The target is Ribonuclease P protein component 2.

Target sequence: MMDKIKTLPSSYREKKRYIIFKIISDEPVSFEELVKAVWRSSINLLGILGVAKTNLRVFPELYDAKKKIFVVRCLPKDVELIRLSVALITEINKKSVCIYSLGVAGTLKSVKTKYYL

Starting nanobody, numbered sequentially along the chain: EVQLQASGGGFVQPGGSLRLSCAASGATSNGLAMGWFRQAPGKEREFVSAIDLGGRTTHYYADSVKGRFTISRDNSKNTVYLQMNSLRAEDTATYYCAWLEIRSDGTLSIYWGQGTQVTVSS

The two are predicted to dock like this:
């Protein structure tokens, strides 16, 4: 039987990364449109099973339509691939967009403090 | 909640063909893709093929089945088919239909149907 690994809290078992993105667009983009676009682009780049292993999440509660920012979670190993998948999105529901990363953080607290005030 | 009904499995000789079908009921507008996975005894479940449920018609295939399997759906958005040609012994597995959707918390859920057995043997 495998002994318990050194006393790590259960929440510490897998590190996460949080990537903050800015959307540049002339027309409003709803969260529903955005989240589908992010998942589709990530599936196109990584495949369905590949993207599932990234622990990808797009946070509905952190979508800020005024600041045009949103947050994506993934595992540390996948940050650059997820940044690329989002940068490849040039159109959402026939609306031209440009999406770029503002930064990467290790906790949601850090993200909220730095980008959401 | 989505419910998946898969059918069309069976026994076939190498080089033969089978067509699987999967009907979804109770599906919501949150669907992203529908497709097929398979699992041979003692192995992990592996991706076979999927089709995007959005406006564009994107088809996804595992490398091991490209050129032999074709995924399609009817004009309704809720039934998909997997045409399996040039079957090999290595294709023997239980085939599971899957529905992929984005949950309200921004994560992906995979809903599984009942398996249907495909056996390729001489």

All structures and outcomes here are computational predictions, and none has been confirmed by experiment.

## Step 1: positions 56 and 106

Q: How do R56Y in the binder's CDR2 loop and G106Y in CDR3 compare with the starting design, our first reference?

A: Predicted affinity is far lower, and no reliable complex emerges. Binder R56 only grazes target N44, whereas the G106 backbone hydrogen-bonds to target W39 and V58. Tyrosine may crowd that close approach, though the mutations' effects cannot be separated.

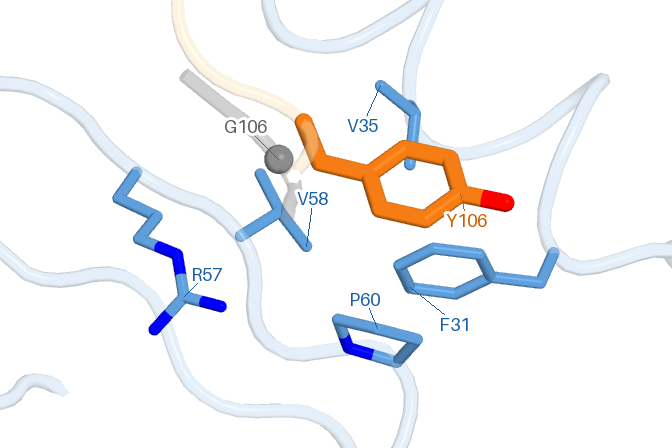
G106Y near target F31, V35, R57, V58 and P60, with the old side chain gray, the new one orange and the target's residues blue. Only one of the repeated predictions is pictured each time, with dashes for its possible hydrogen bonds; only those that persist from model to model count as bonds in the text.

## Step 2: positions 104 and 107

Q: What happens with S104W and T107Y, both in CDR3?

A: The design ranks far lower. In the reference, binder S104 brushes target P60 and T107 rests against target R57. With both enlarged, the binder's placement becomes uncertain, so contacts cannot identify the cause.

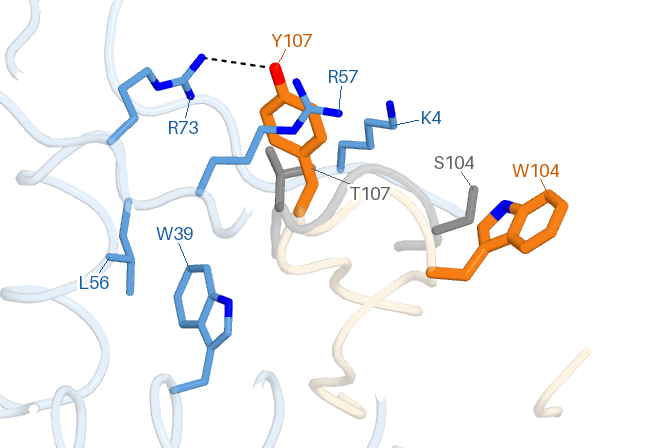
T107Y and S104W, with target K4, W39, L56, R57 and R73.

## Step 3: positions 52 and 107

Q: What if T107Y comes with D52E in CDR2?

A: This pair is predicted to bind far worse, with no dependable pose. Binder D52 forms a salt bridge with target R40. Glutamate keeps the charge and lengthens the reach, but with T107Y present its own effect is unknown.

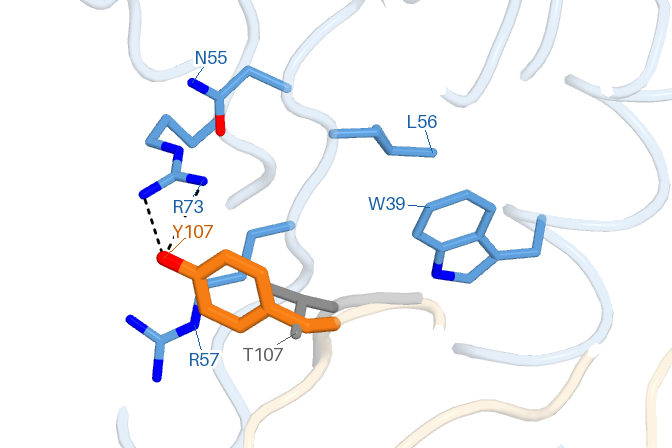
T107Y, with target W39, N55, L56, R57 and R73.

## Step 4: position 32

Q: How does L32Y in CDR1 fare?

A: It ranks lower. Binder L32 lies against R40 and I43 on a target helix. Tyrosine's larger, rigid ring may fit there poorly, but the modelled complex is too uncertain to show it.

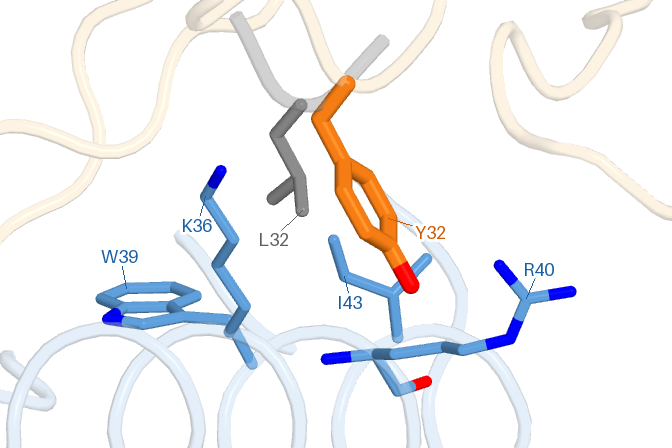
L32Y, with target K36, W39, R40 and I43.

## Step 5: positions 109 and 111

Q: What do S109A and Y111K do in CDR3?

A: Predicted affinity is higher, and this becomes the reference. Neither position touches the target consistently, before or after, and binder Y60 loses its hydrogen bond to target N44. The contacts do not explain the gain.

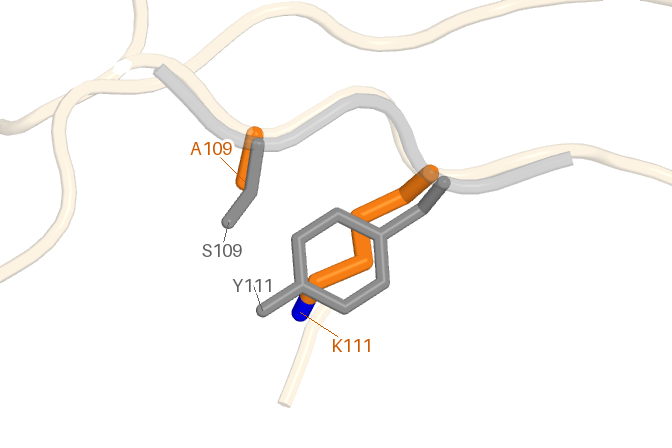
S109A and Y111K, with no target residue close enough to be drawn.

## Step 6: position 107

Q: What does T107Y do alone?

A: The design is predicted to bind far worse. Binder T107 sits against target R57, while the tyrosine variant has no trustworthy pose. In this background, the mutation alone is enough to cause a large drop.

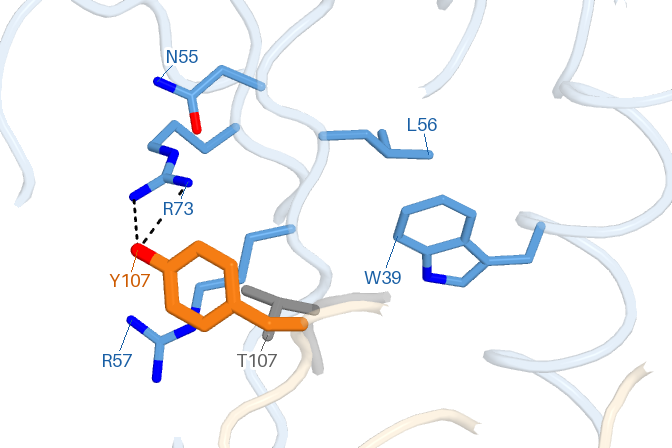
T107Y beside target W39, N55, L56, R57 and R73.

## Step 7: position 102

Q: How does I102T in CDR3 compare?

A: It ranks higher and is carried forward. Threonine touches target V35, K36 and W39 just as isoleucine does, while binder F37 loses contact with target L49. A smaller, more polar side chain may suit a spot bordered by lysine, although no new bond accounts for the gain.

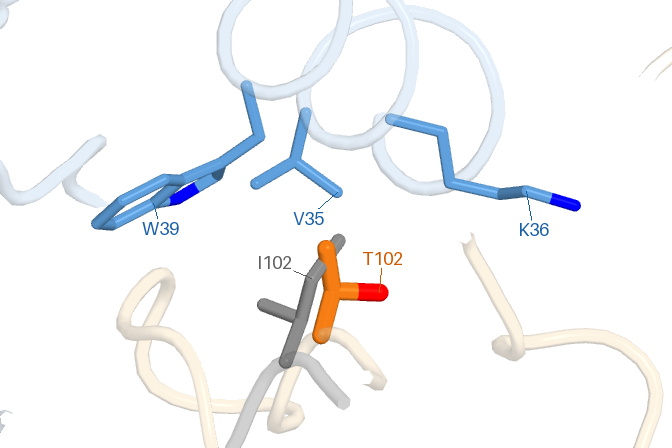
I102T, with target V35, K36 and W39.

## Step 8: position 108

Q: What follows from L108I in CDR3?

A: Predicted affinity is about the same, so the reference stays. Isoleucine keeps leucine's contact with target W39 but loses target I5, and binder Y60 stops touching target N44. Those lost contacts appear to matter little.

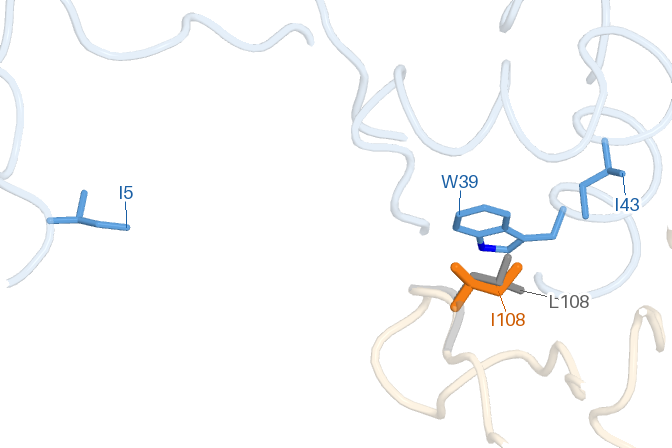
L108I, with target I5, W39 and I43.

## Step 9: position 32

Q: What is the effect of L32G?

A: The design ranks far lower and has no reliable pose. Binder L32 now nestles against target K36, W39 and R40. Glycine removes that side chain and adds flexibility, probably leaving the helix surface poorly covered.

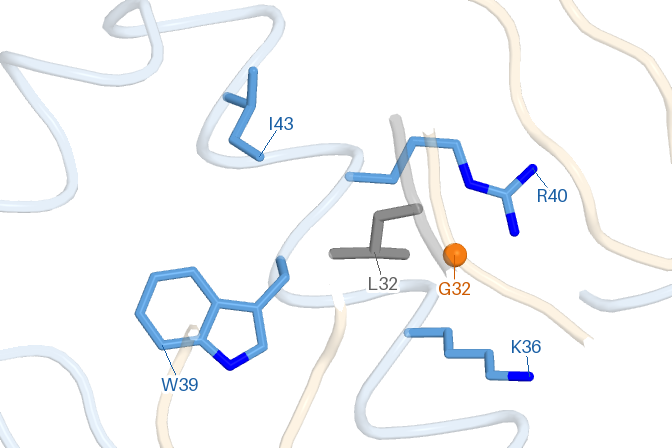
L32G, with target K36, W39, R40 and I43.

## Step 10: position 106

Q: How does G106P fare?

A: Predicted affinity is far lower, with the binder's placement unresolved. The G106 backbone hydrogen-bonds to target W39 and to the backbone of V58 in a target strand. Proline restricts backbone shape and lacks an amide hydrogen. Together with step 1, this suggests that the close approach needs glycine.

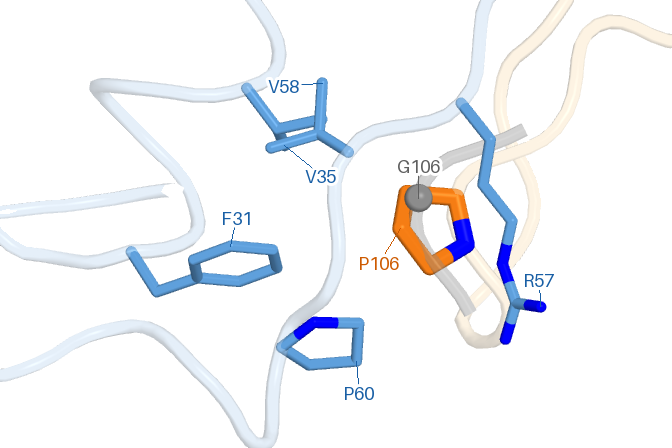
G106P, with target F31, V35, R57, V58 and P60.

## Step 11: position 32

Q: What about L32F?

A: It is predicted to bind far worse. Phenylalanine keeps leucine's contacts with target W39 and R40 but trades K36 for I43. Both side chains are hydrophobic, so shape seems to matter here.

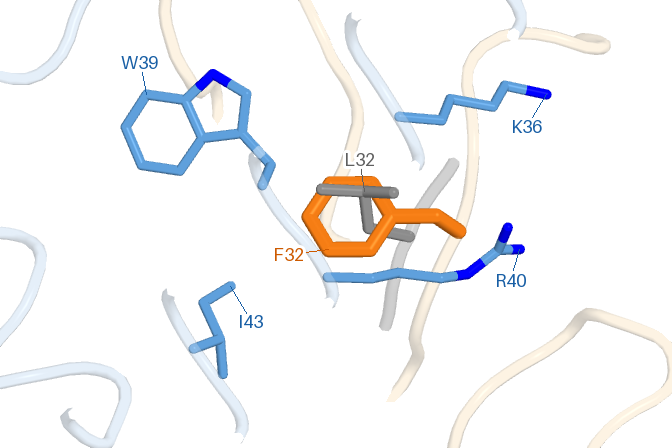
L32F, with target K36, W39, R40 and I43.

## Step 12: positions 100 and 107

Q: What happens when L100F joins T107Y in CDR3?

A: The pair ranks higher and becomes the reference. Binder F100 touches target I48, as leucine does. Y107 keeps threonine's contact with target R57 and adds a hydrogen bond to target R73, while binder D52 loses its packing against target R40.

T107Y alone ranks far lower in step 6, so its effect appears to depend on context. Both L100F and the inherited I102T are new since then, and no single mutation can take the credit.

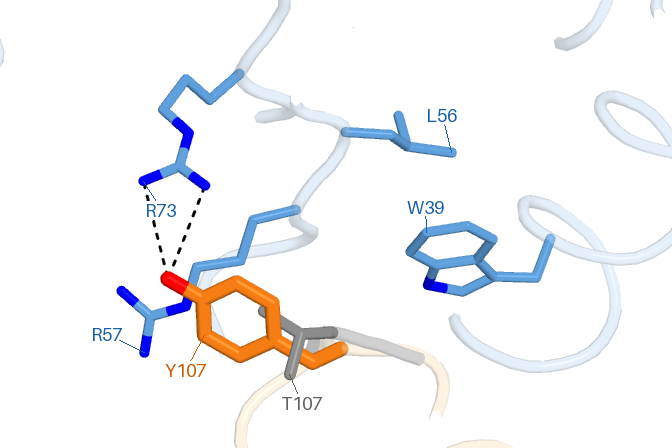
T107Y, with target W39, L56, R57 and R73.

## Step 13: position 32

Q: How does L32Y do in this background?

A: Predicted affinity is far lower. Leucine's fit against target K36, W39 and R40 gives way to an uncertain complex. As in steps 4 and 11, an aromatic ring seems ill suited to this spot.

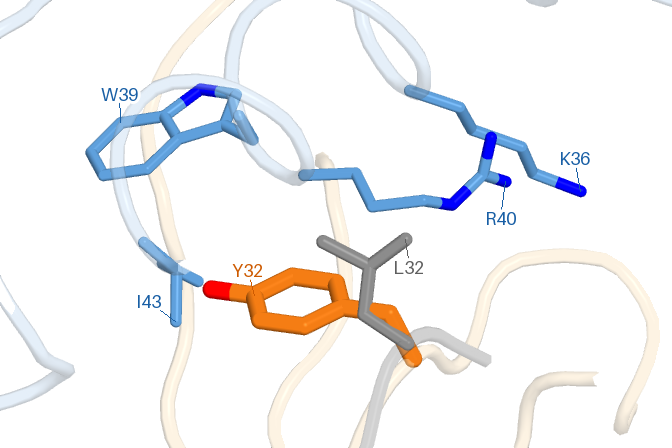
L32Y beside target K36, W39, R40 and I43.

## Step 14: position 32

Q: What does L32E do?

A: The design ranks lower. Glutamate forms salt bridges with target K36 and R40 and still lies against K36, but loses leucine's packing on W39 and R40. Binder Y107 gains contact with target K4 and loses its bond to R73, while binder L108 gains packing and backbone hydrogen bonding with target I5. Matching charges apparently cannot replace leucine's hydrophobic fit.

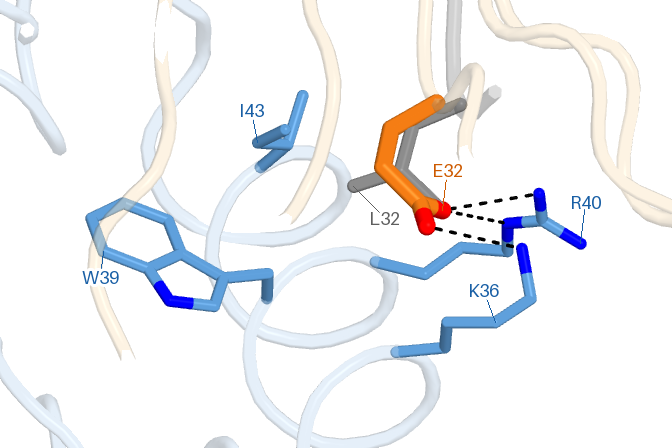
L32E, with target K36, W39, R40 and I43.

## Step 15: position 33

Q: How does A33L in CDR1 compare?

A: It is predicted to bind better and becomes the reference. Alanine makes no consistent contact, whereas leucine reaches target I43, and the backbone of binder G31 gains a hydrogen bond to target K36. The longer side chain probably covers hydrophobic surface and may steady the loop.

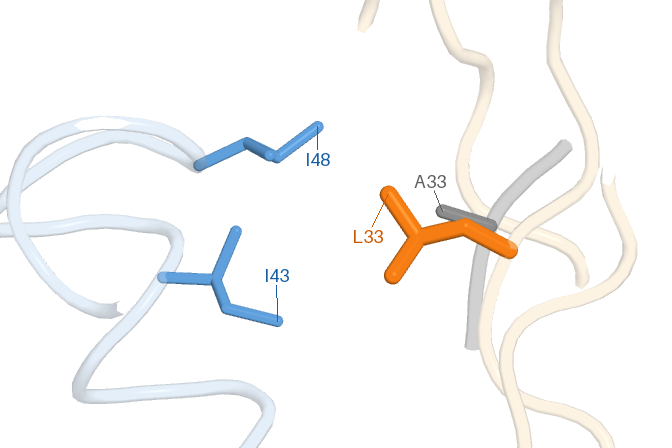
A33L, with target I43 and I48.

## Step 16: position 102

Q: What happens if T102I restores the starting residue?

A: The design ranks far lower. Isoleucine still touches target V35 and W39 but loses K36. Binder G31 also loses its hydrogen bond to K36, though binder L33 gains contact with target I48. This agrees with step 7 and suggests that threonine better accommodates the target's lysine.

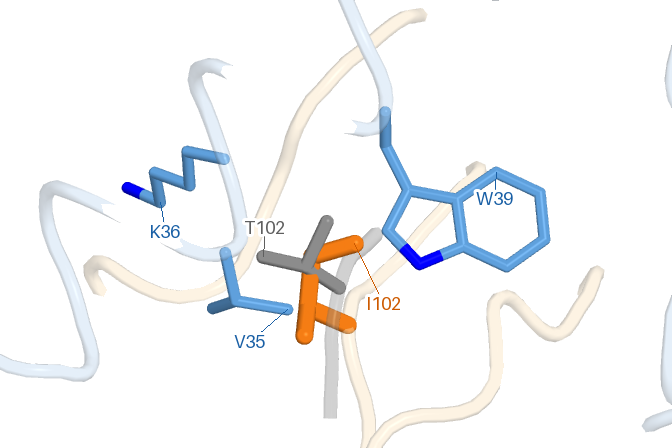
T102I, with target V35, K36 and W39.

## What the target wants

The best design comes from step 15. It carries A33L, L100F, I102T, T107Y, S109A and Y111K, has a confidently modelled interface, and ranks far higher than the start.

Final sequence: EVQLQASGGGFVQPGGSLRLSCAASGATSNGLLMGWFRQAPGKEREFVSAIDLGGRTTHYYADSVKGRFTISRDNSKNTVYLQMNSLRAEDTATYYCAWFETRSDGYLAIKWGQGTQVTVSS

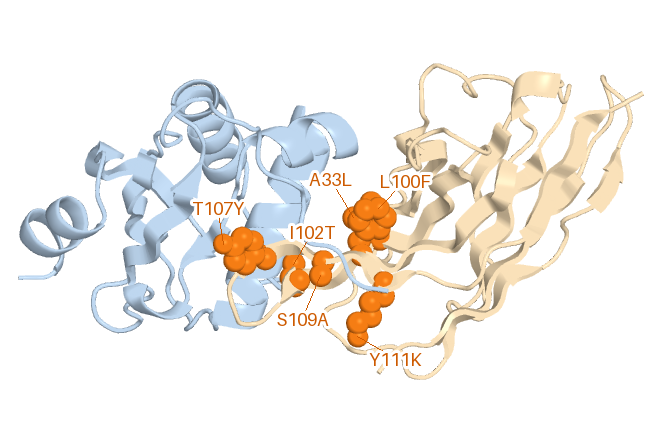
The final complex, with the target pale blue, the binder pale orange and side chains that differ from the start as orange spheres.

Along the target's helical surface, the predictions favor binder leucine at 32 against K36, W39 and R40, and threonine at 102 against V35, K36 and W39. They also favor hydrophobic cover for target I43 and I48, supplied by binder L33, F47, Y60 and F100. Binder 108 accepts leucine or isoleucine against target W39. Binder D52 pairs with target R40, and the backbones of binder S29 and G31 hydrogen-bond to target K36.

At the target's strands, the predictions favor glycine at binder 106, its backbone bonded to V58, beside binder D105, whose backbone bonds to R57. Binder Y107 reaches target R57 and R73, but is favored only in the design that also has F100 and T102.

The predictions argue against aromatic rings, glycine or glutamate at binder 32, isoleucine at 102, and proline or, less certainly, tyrosine at 106. Even new salt bridges can lower predicted affinity when they replace a well-fitting hydrophobic side chain.